The target is the CYTH domain-containing protein from a Clostridiaceae bacterium.

Target sequence: MKEVETELKLAYRTREELLAIPDEEWFRKYLLPDAPVRQELTSSYLDTPDMKLAVNGAVVRVREVENDDYIHTVKISSGGNDGLHQRFEWNHKTQEDRFSAAVFLEHAKTADDPYSLLDSVLSPIVDEELKCILQTKFTRISYLSGFGDSILEVSLDFGFILAGDNKSEICEMEIELLEGDVRDLLAFGDIVLAGSSGFPEVRSKYGRGMDLLRASGEL

Starting minibinder sequence: MLFEEVLEELIEILEFFSASMELTYNPIYETDDEDIDFEEFAKELLEILRERFPDRGIIYDVYLNKQNIDGKLKFYAEFVFSPEER

Co-folded model of the target and the binder:
Amino acid sequence: MKEVETELKLAYRTREELLAIPDEEWFRKYLLPDAPVRQELTSSYLDTPDMKLAVNGAVVRVREVENDDYIHTVKISSGGNDGLHQRFEWNHKTQEDRFSAAVFLEHAKTADDPYSLLDSVLSPIVDEELKCILQTKFTRISYLSGFGDSILEVSLDFGFILAGDNKSEICEMEIELLEGDVRDLLAFGDIVLAGSSGFPEVRSKYGRGMDLLRASGEL
Amino acid sequence: MLFEEVLEELIEILEFFSASMELTYNPIYETDDEDIDFEEFAKELLEILRERFPDRGIIYDVYLNKQNIDGKLKFYAEFVFSPEER
């Protein structure tokens, strides 16, 4: 089942700029009393040696969340150039670090549509060895904020994308609407833009990692 | 009626939305109309939104998924409004 997320995303040029934000008065005045949550996230992105998943618009990720808890994720995207896309995501929480397409398919059989799409992508590669093609390693610090009639979760992500011998920095904020109205989210986003040096970053961490691989000639 | 309600909501969001960030908006809609072609629904939405907001530099993506829950057809939409990055 896909989890529904309504969120704003923006990037920062330096960790100092990002991590100074929780000390700003304009940010702090909206904080709820809940303690910030800190997570260390390591994600491995997997594919066959000849990139069969990427060719089919698929991304396979194994994310380690502290204490040997893992989330296995498959994302499949398809669509035309007219801006109409189909994007699907399946998640499986497990203590197993190794991804198995066969196991993932068995857990997904009770999921909603479109299981047939997932099966069409994963079944051909159930016997293939998957290799880690890139990783992300970052810290996430999350804050709960009240704004208007809404509850927001503000996450500060900082770390690295690791692709072959190359690396690129992760330095970004995500603002998720947990409860309430999207218009409160947008108004809070305007406050963040006015009070900090954020700018848009529309590429995913996976997409940025793939760009590193392409630029180095490793694809 | 559903189309008009969704369209009016998205217009209001885009009039309010600053093109300085990426917004992912995931509403859930209900309908009794089992015959809705969601691909044509989304195509018509995008055509109108692009006509109404032609100079924003916003890339509009629409992803749709449907479920029948408790005798009601629900669809989970994901609208991605991005500044143009090139």

Every structure and outcome here is a computed prediction, with no binding measurements behind it.

## Variant 1

The starting binder, our first baseline, rests Phe16 on target Arg183 and Leu186, and Leu23 on target Leu8 and Leu186. Is Phe16Tyr/Leu23Asn predicted to weaken binding?

Result: Yes, greatly. No reliable bound arrangement emerges. Adding polar groups to this greasy patch probably costs too much, though either change could be responsible.

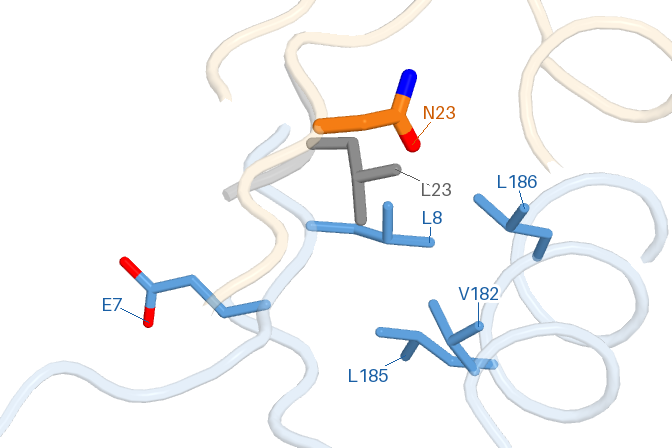
Leu23Asn near target Leu8, Val182 and Leu186, with the old side chain gray, the new one orange and target residues blue. Each close-up shows one of several predicted models, with close polar atoms joined by dashes; the discussion ignores those that don't recur across predictions.

## Variant 2

Binder Glu78 forms a salt bridge with target Arg87, Asn65 grazes the target, and Glu85 has no lasting contact. What is the expected affinity change for Asn65Leu/Glu78Asp/Glu85Gln?

Result: None to speak of. Asp78 keeps the bridge, suggesting either acid will serve. Leu65 leans on target Arg87, and Gln85 brushes Val202.

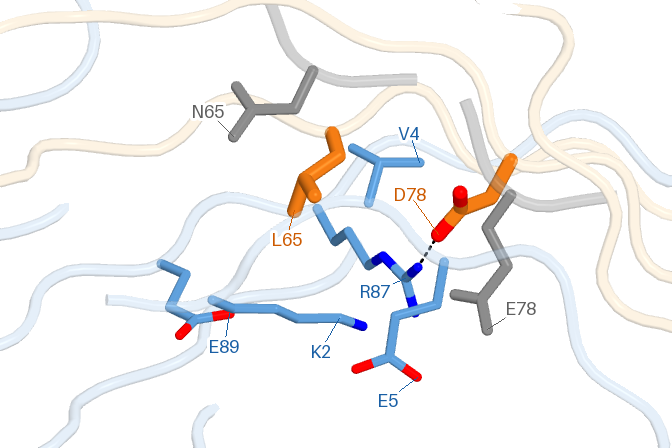
Asn65Leu/Glu78Asp with target Arg87 and Glu89, the old binder overlaid on the new pose.

## Variant 3

On the binder's first strand, Glu22 pairs backbones with target Lys9 and touches Val202, while Asn26 meets target Val4, Glu5 and Thr6. Would you expect Glu22Val/Asn26Arg to help engage the target?

Result: Yes, it should help, and this becomes the baseline. Val22 adds target Pro200 to its contacts, and Arg26 forms salt bridges with Glu5 and Glu7. Both plausibly suit their surroundings, one nonpolar and the other acidic.

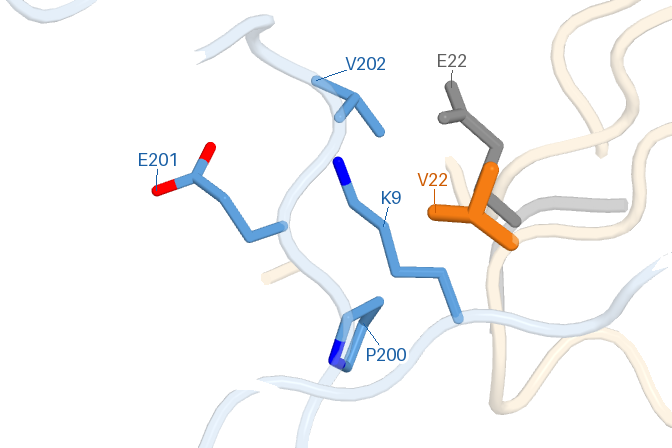
Glu22Val beside target Lys9, Pro200 and Val202.

## Variant 4

On the binder's second strand, Asp61 hydrogen-bonds to target His85 and lies against it, while Ile59 has no stable contact. Does Ile59Asn/Asp61Glu weaken predicted binding?

Result: No, it strengthens it, and both changes join the baseline. Glu61 keeps the hydrogen bond, Asn59 stays clear, and binder Pro27 now meets target Lys2. The contacts leave the gain largely unexplained.

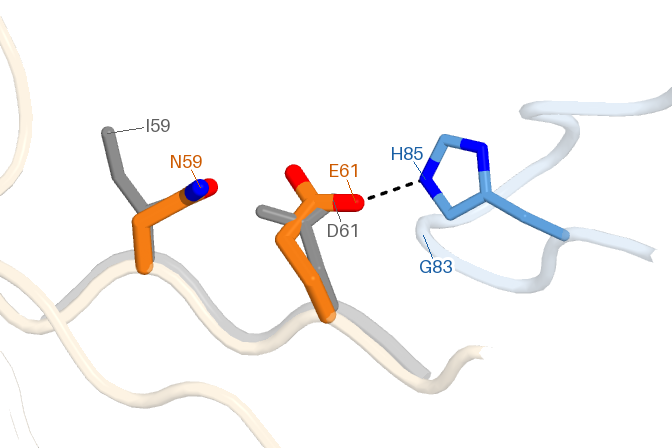
Ile59Asn/Asp61Glu near target Gly83 and His85.

## Variant 5

Binder Val6 grazes target Lys2, and Leu73 has no persistent partner. How is affinity expected to change with Val6Ile/Leu73Gln?

Result: Hardly at all. Ile6 makes no regular contact and Gln73 only skims target Asp112, so both positions seem peripheral.

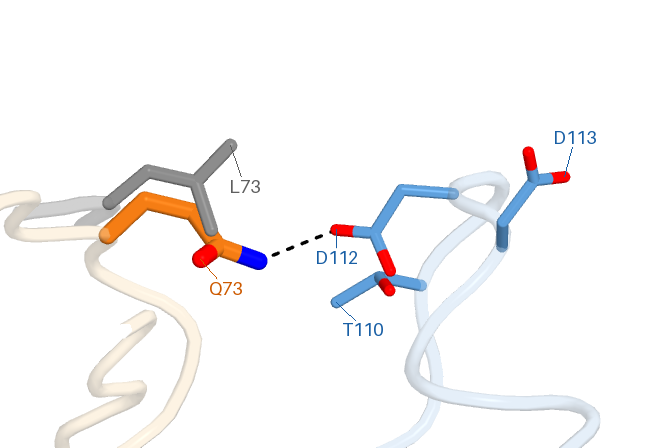
Leu73Gln near target Thr110, Asp112 and Asp113.

## Variant 6

In the binder's first helix, Glu9 forms a salt bridge with target Lys2. Glu12 forms another with Arg183 and lies near Asp181 and Val182. Would you expect Glu9Arg/Glu12Trp to aid engagement?

Result: No, it should hinder it. Arg9 merely brushes the target, and Trp12 finds no steady partner. Losing the acids that face these basic residues is a likely cause.

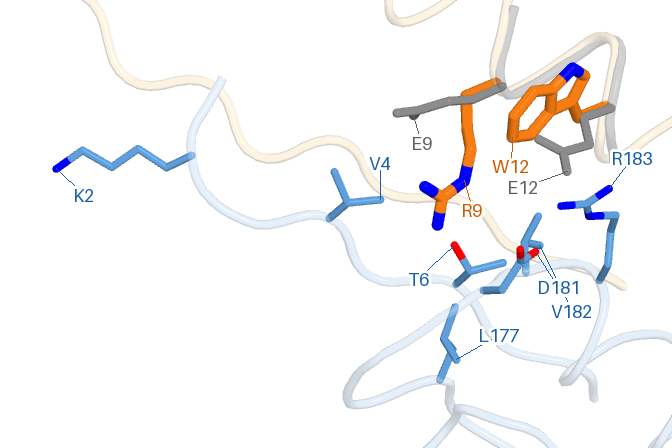
Glu9Arg/Glu12Trp near target Lys2, Val182 and Arg183.

## Variant 7

Binder Val22 sits against target Pro200 and Val202, and Leu64 against target Leu84 and Gln86. Is Val22Ala/Leu64Ser predicted to weaken binding?

Result: Yes. Both positions keep their backbone hydrogen bonds but lose that packing, suggesting strand pairing needs support from larger side chains.

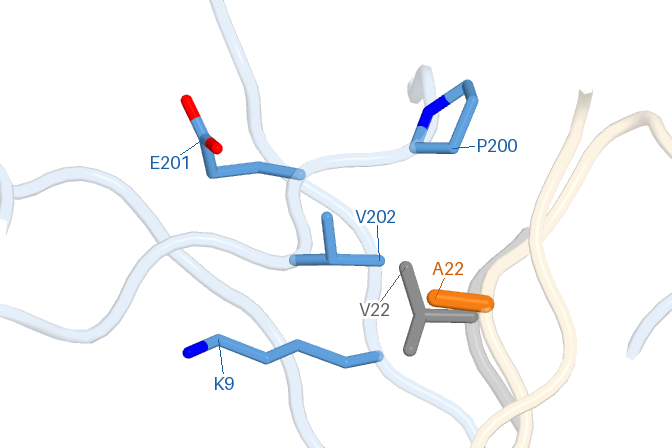
Val22Ala beside target Lys9, Pro200 and Val202.

## Variant 8

Binder Glu61 hydrogen-bonds to target His85, between the Leu84 and Gln86 that binder Leu64 covers. What affinity change is expected for Glu61Gln/Leu64Met?

Result: Little or none. Gln61 preserves the bond, so a charge there seems unnecessary, and Met64 still supplies a nonpolar partner for target Leu84.

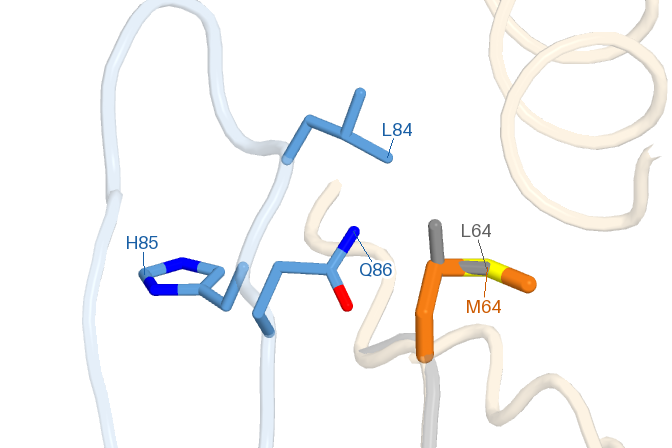
Leu64Met beside target Leu84, His85 and Gln86.

## Variant 9

Binder Arg26 forms a salt bridge with target Glu5, and Gln67 hydrogen-bonds to target Glu89. Would you expect Arg26Gln/Gln67Pro to help the binder engage?

Result: No, predicted engagement seems unaffected. Both interactions disappear, so neither looks essential. Gln26 retains backbone pairing with target Glu5, and a new backbone bond from binder Glu30 to target Met1 may compensate.

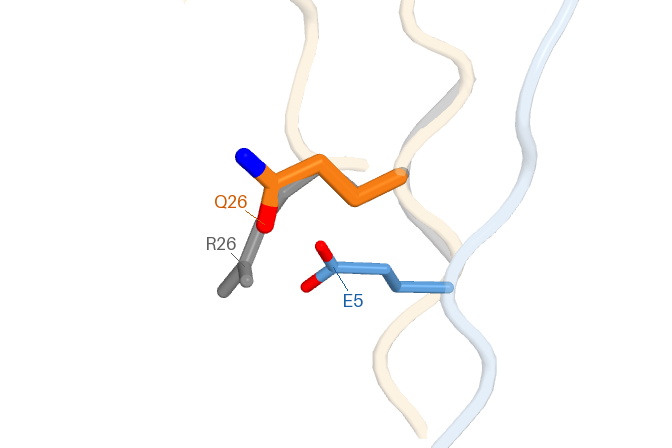
Arg26Gln beside target Glu5.

## Variant 10

Binder Arg26 binds target Glu5 through both backbone and side chain. Binder Lys66 pairs backbones with target Arg87 and Glu89 and touches Phe88. Does Arg26Tyr/Lys66Ile weaken modelled binding?

Result: Yes, sharply. Ile66 keeps those contacts, but Tyr26 only rests on Glu5. Since Gln26 was tolerated without the salt bridge, the lost backbone bond is the stronger suspect, although Ile66 may contribute.

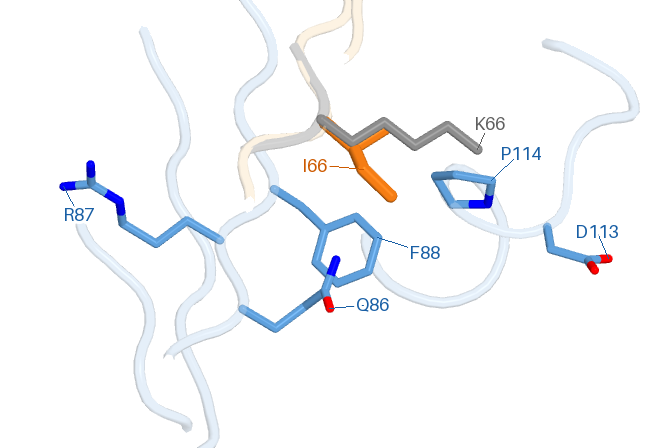
Lys66Ile near target Arg87, Phe88 and Asp113.

## Variant 11

Binder Ser20 touches target Leu193, Ile28 lies on Glu5 while pairing with Glu3, and Leu64 covers Leu84 and Gln86. What is the expected affinity change for Ser20Lys/Ile28Thr/Leu64Tyr?

Result: An increase, making this the baseline. Tyr64 spans target Leu84, His85 and Gln86, Lys20 still meets Leu193, and Thr28 keeps only the backbone pairing. The ring's broader coverage may explain the gain, but its share is not isolated.

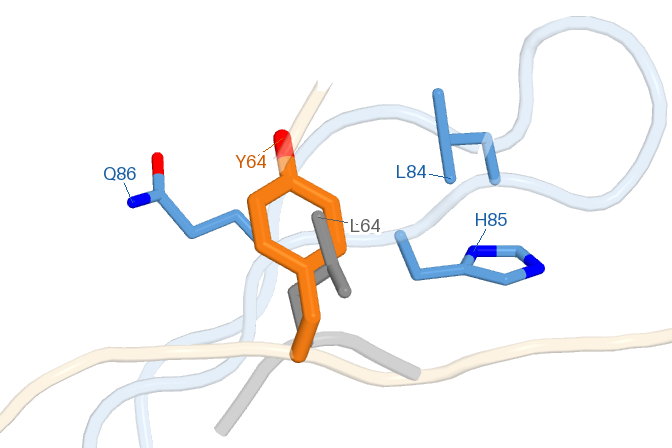
Leu64Tyr beside target Leu84, His85 and Gln86.

## Variant 12

Binder Phe16 lies against target Arg183 and Leu186, while Asn68 skims target Asp112 and Asp113. Would you expect Phe16Leu/Asn68Leu to improve engagement?

Result: No, it should stay much the same. Leu16 reaches the same partners, suggesting a nonpolar side chain suffices without a ring. Leu68 remains marginal.

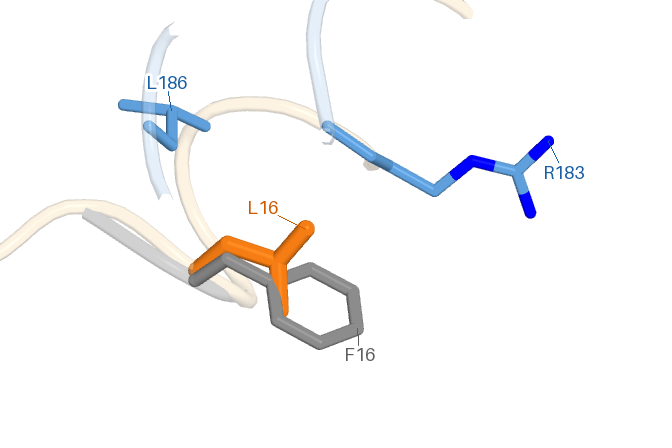
Phe16Leu beside target Arg183 and Leu186.

## Variant 13

Binder Glu39 grazes target Leu84, Glu61 bonds to His85, and Val62 touches Leu84 while pairing with Gly83 and His85. Is Glu39Gly/Glu61Asp/Val62Tyr predicted to weaken binding?

Result: Yes. Asp61 and Tyr62 keep their interactions, but Gly39 and binder Tyr64 lose touch with target Leu84. The added ring may crowd Tyr64, glycine may loosen its helix, and Asp61 undoes part of an earlier favorable pair.

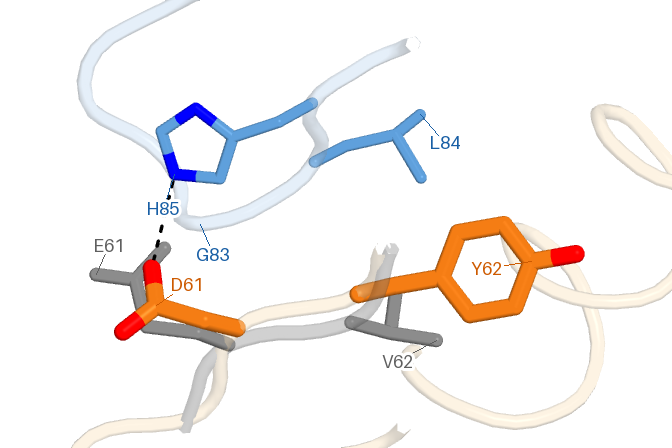
Glu61Asp/Val62Tyr beside target Gly83, Leu84 and His85.

## Variant 14

Binder Lys20 rests on target Leu193, and Pro83 on target Pro200. How is affinity expected to respond to Lys20Met/Pro83Phe?

Result: With a large decrease. Met20 only brushes the target, and Phe83 makes no lasting contact. Losing both small packing sites may unsettle this end of the interface.

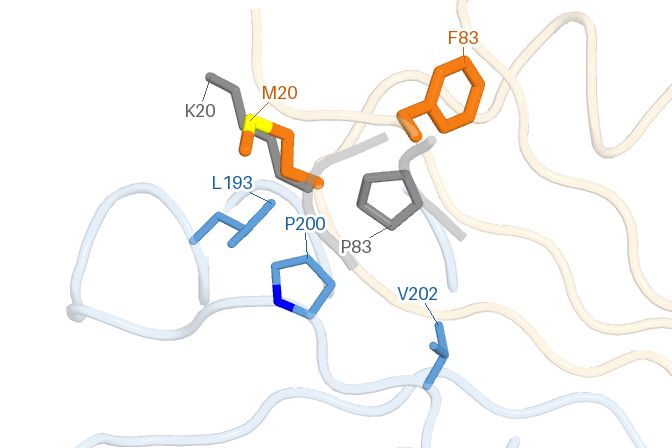
Lys20Met/Pro83Phe near target Leu193, Pro200 and Val202.

## Variant 15

Binder Thr24 pairs backbones with target Glu7, and Tyr63 lies on target His85 and Arg87. Would you expect Thr24Asn/Tyr63Gln to help engagement?

Result: No, it should make little difference. Asn24 adds a hydrogen bond to Glu7 and Gln63 one to Arg87, perhaps offsetting the loss of ring packing and of binder Glu78's salt bridge.

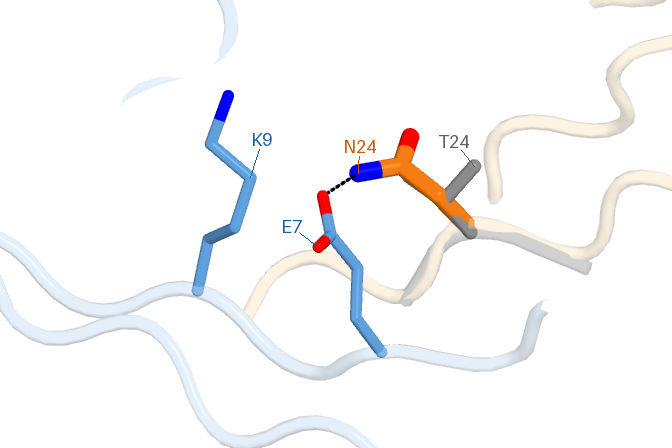
Thr24Asn beside target Glu7 and Lys9.

## Variant 16

Binder Glu9 forms a salt bridge with target Lys2, and Met21 nestles among target Leu8, Leu10, Gly189 and Leu193. Does Glu9Trp/Met21Leu weaken predicted binding?

Result: Yes. Leu21 keeps all those partners, while Trp9 trades the bridge for contact with target Val182. As in variant 6, the missing acid is a plausible cause, though leucine could also fit less well.

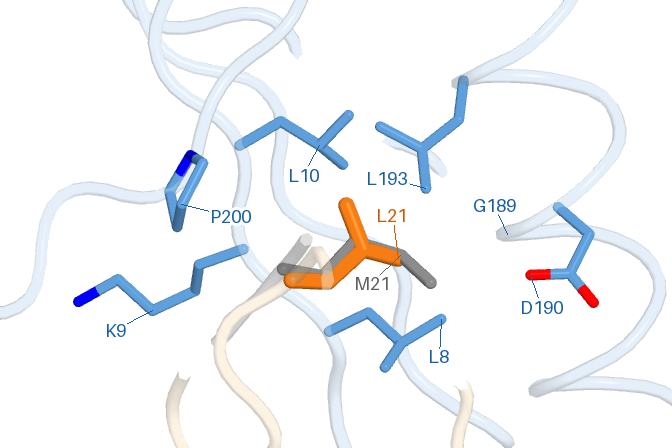
Met21Leu among target Leu8, Leu10, Gly189 and Leu193.

## Variant 17

Binder Tyr25 touches target Val4, and Tyr64 spans target Leu84, His85 and Gln86. What is the expected affinity change for Tyr25Leu/Tyr64Gln?

Result: A decrease. Leu25 keeps Val4 and adds Thr6. Gln64 hydrogen-bonds to Gln86 but, like Ser64 earlier, leaves Leu84, which probably wants a nonpolar surface against it.

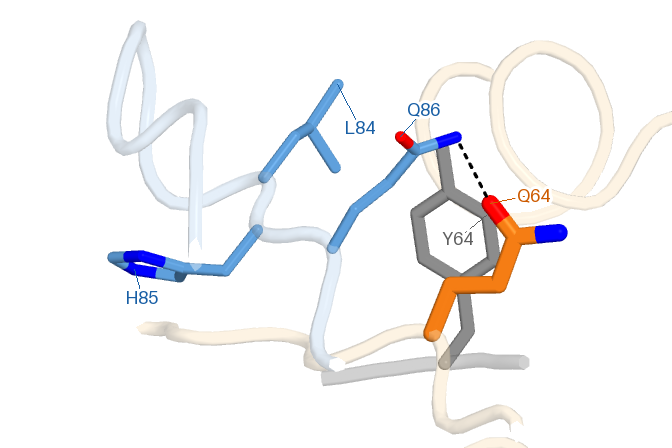
Tyr64Gln beside target Leu84, His85 and Gln86.

## Variant 18

Binder Glu12 forms a salt bridge with target Arg183 near the like-charged Asp181, and Val22 rests on target Pro200 and Val202. Would you expect Glu12Val/Val22Tyr to help engagement?

Result: No, it should be essentially unchanged. Val12 still touches Arg183, and shedding the repulsion may offset losing the bridge. Tyr22 keeps Val202 and swaps Pro200 for packing against target Lys9.

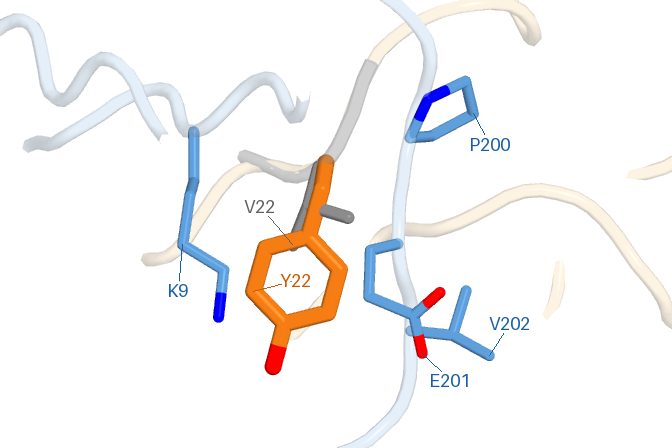
Val22Tyr beside target Lys9, Pro200 and Val202.

## What the target wants

The best design is variant 11, which carries Ser20Lys/Glu22Val/Asn26Arg/Ile28Thr/Ile59Asn/Asp61Glu/Leu64Tyr. Its modelled interface is confident, and it is predicted to bind far better than the start.

Final sequence: MLFEEVLEELIEILEFFSAKMVLTYRPTYETDDEDIDFEEFAKELLEILRERFPDRGINYEVYYNKQNIDGKLKFYAEFVFSPEER

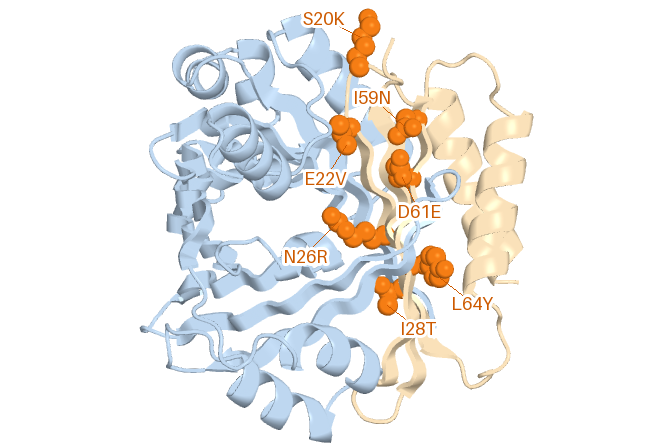
The final complex, with the target pale blue, the binder pale orange and side chains that differ from the start as orange spheres.

The predictions favor backbone pairing along two target strands: binder positions 22 to 30 against Met1 to Lys9, and positions 62 to 65 against Gly83 to Arg87. Nonpolar side chains at binder 16, 21 and 23 cover the patch around target Leu8, Leu186 and Leu193. Valine or tyrosine suits binder 22 beside target Val202, and binder 64 needs enough nonpolar surface to cover target Leu84, with tyrosine in the best design.

Among polar contacts, the predictions favor glutamate at binder 9 facing target Lys2, arginine or glutamine at 26 beside Glu5, and glutamate or glutamine at 61 beside His85. The salt bridges from binder 12 and 78 look more negotiable.

Although every change was tested alongside others, the predictions argue against polar groups in the Leu186 patch, alanine at binder 22, serine or glutamine at 64, removing the acid at 9, and bulky rings at 12, 26, 62 or 83.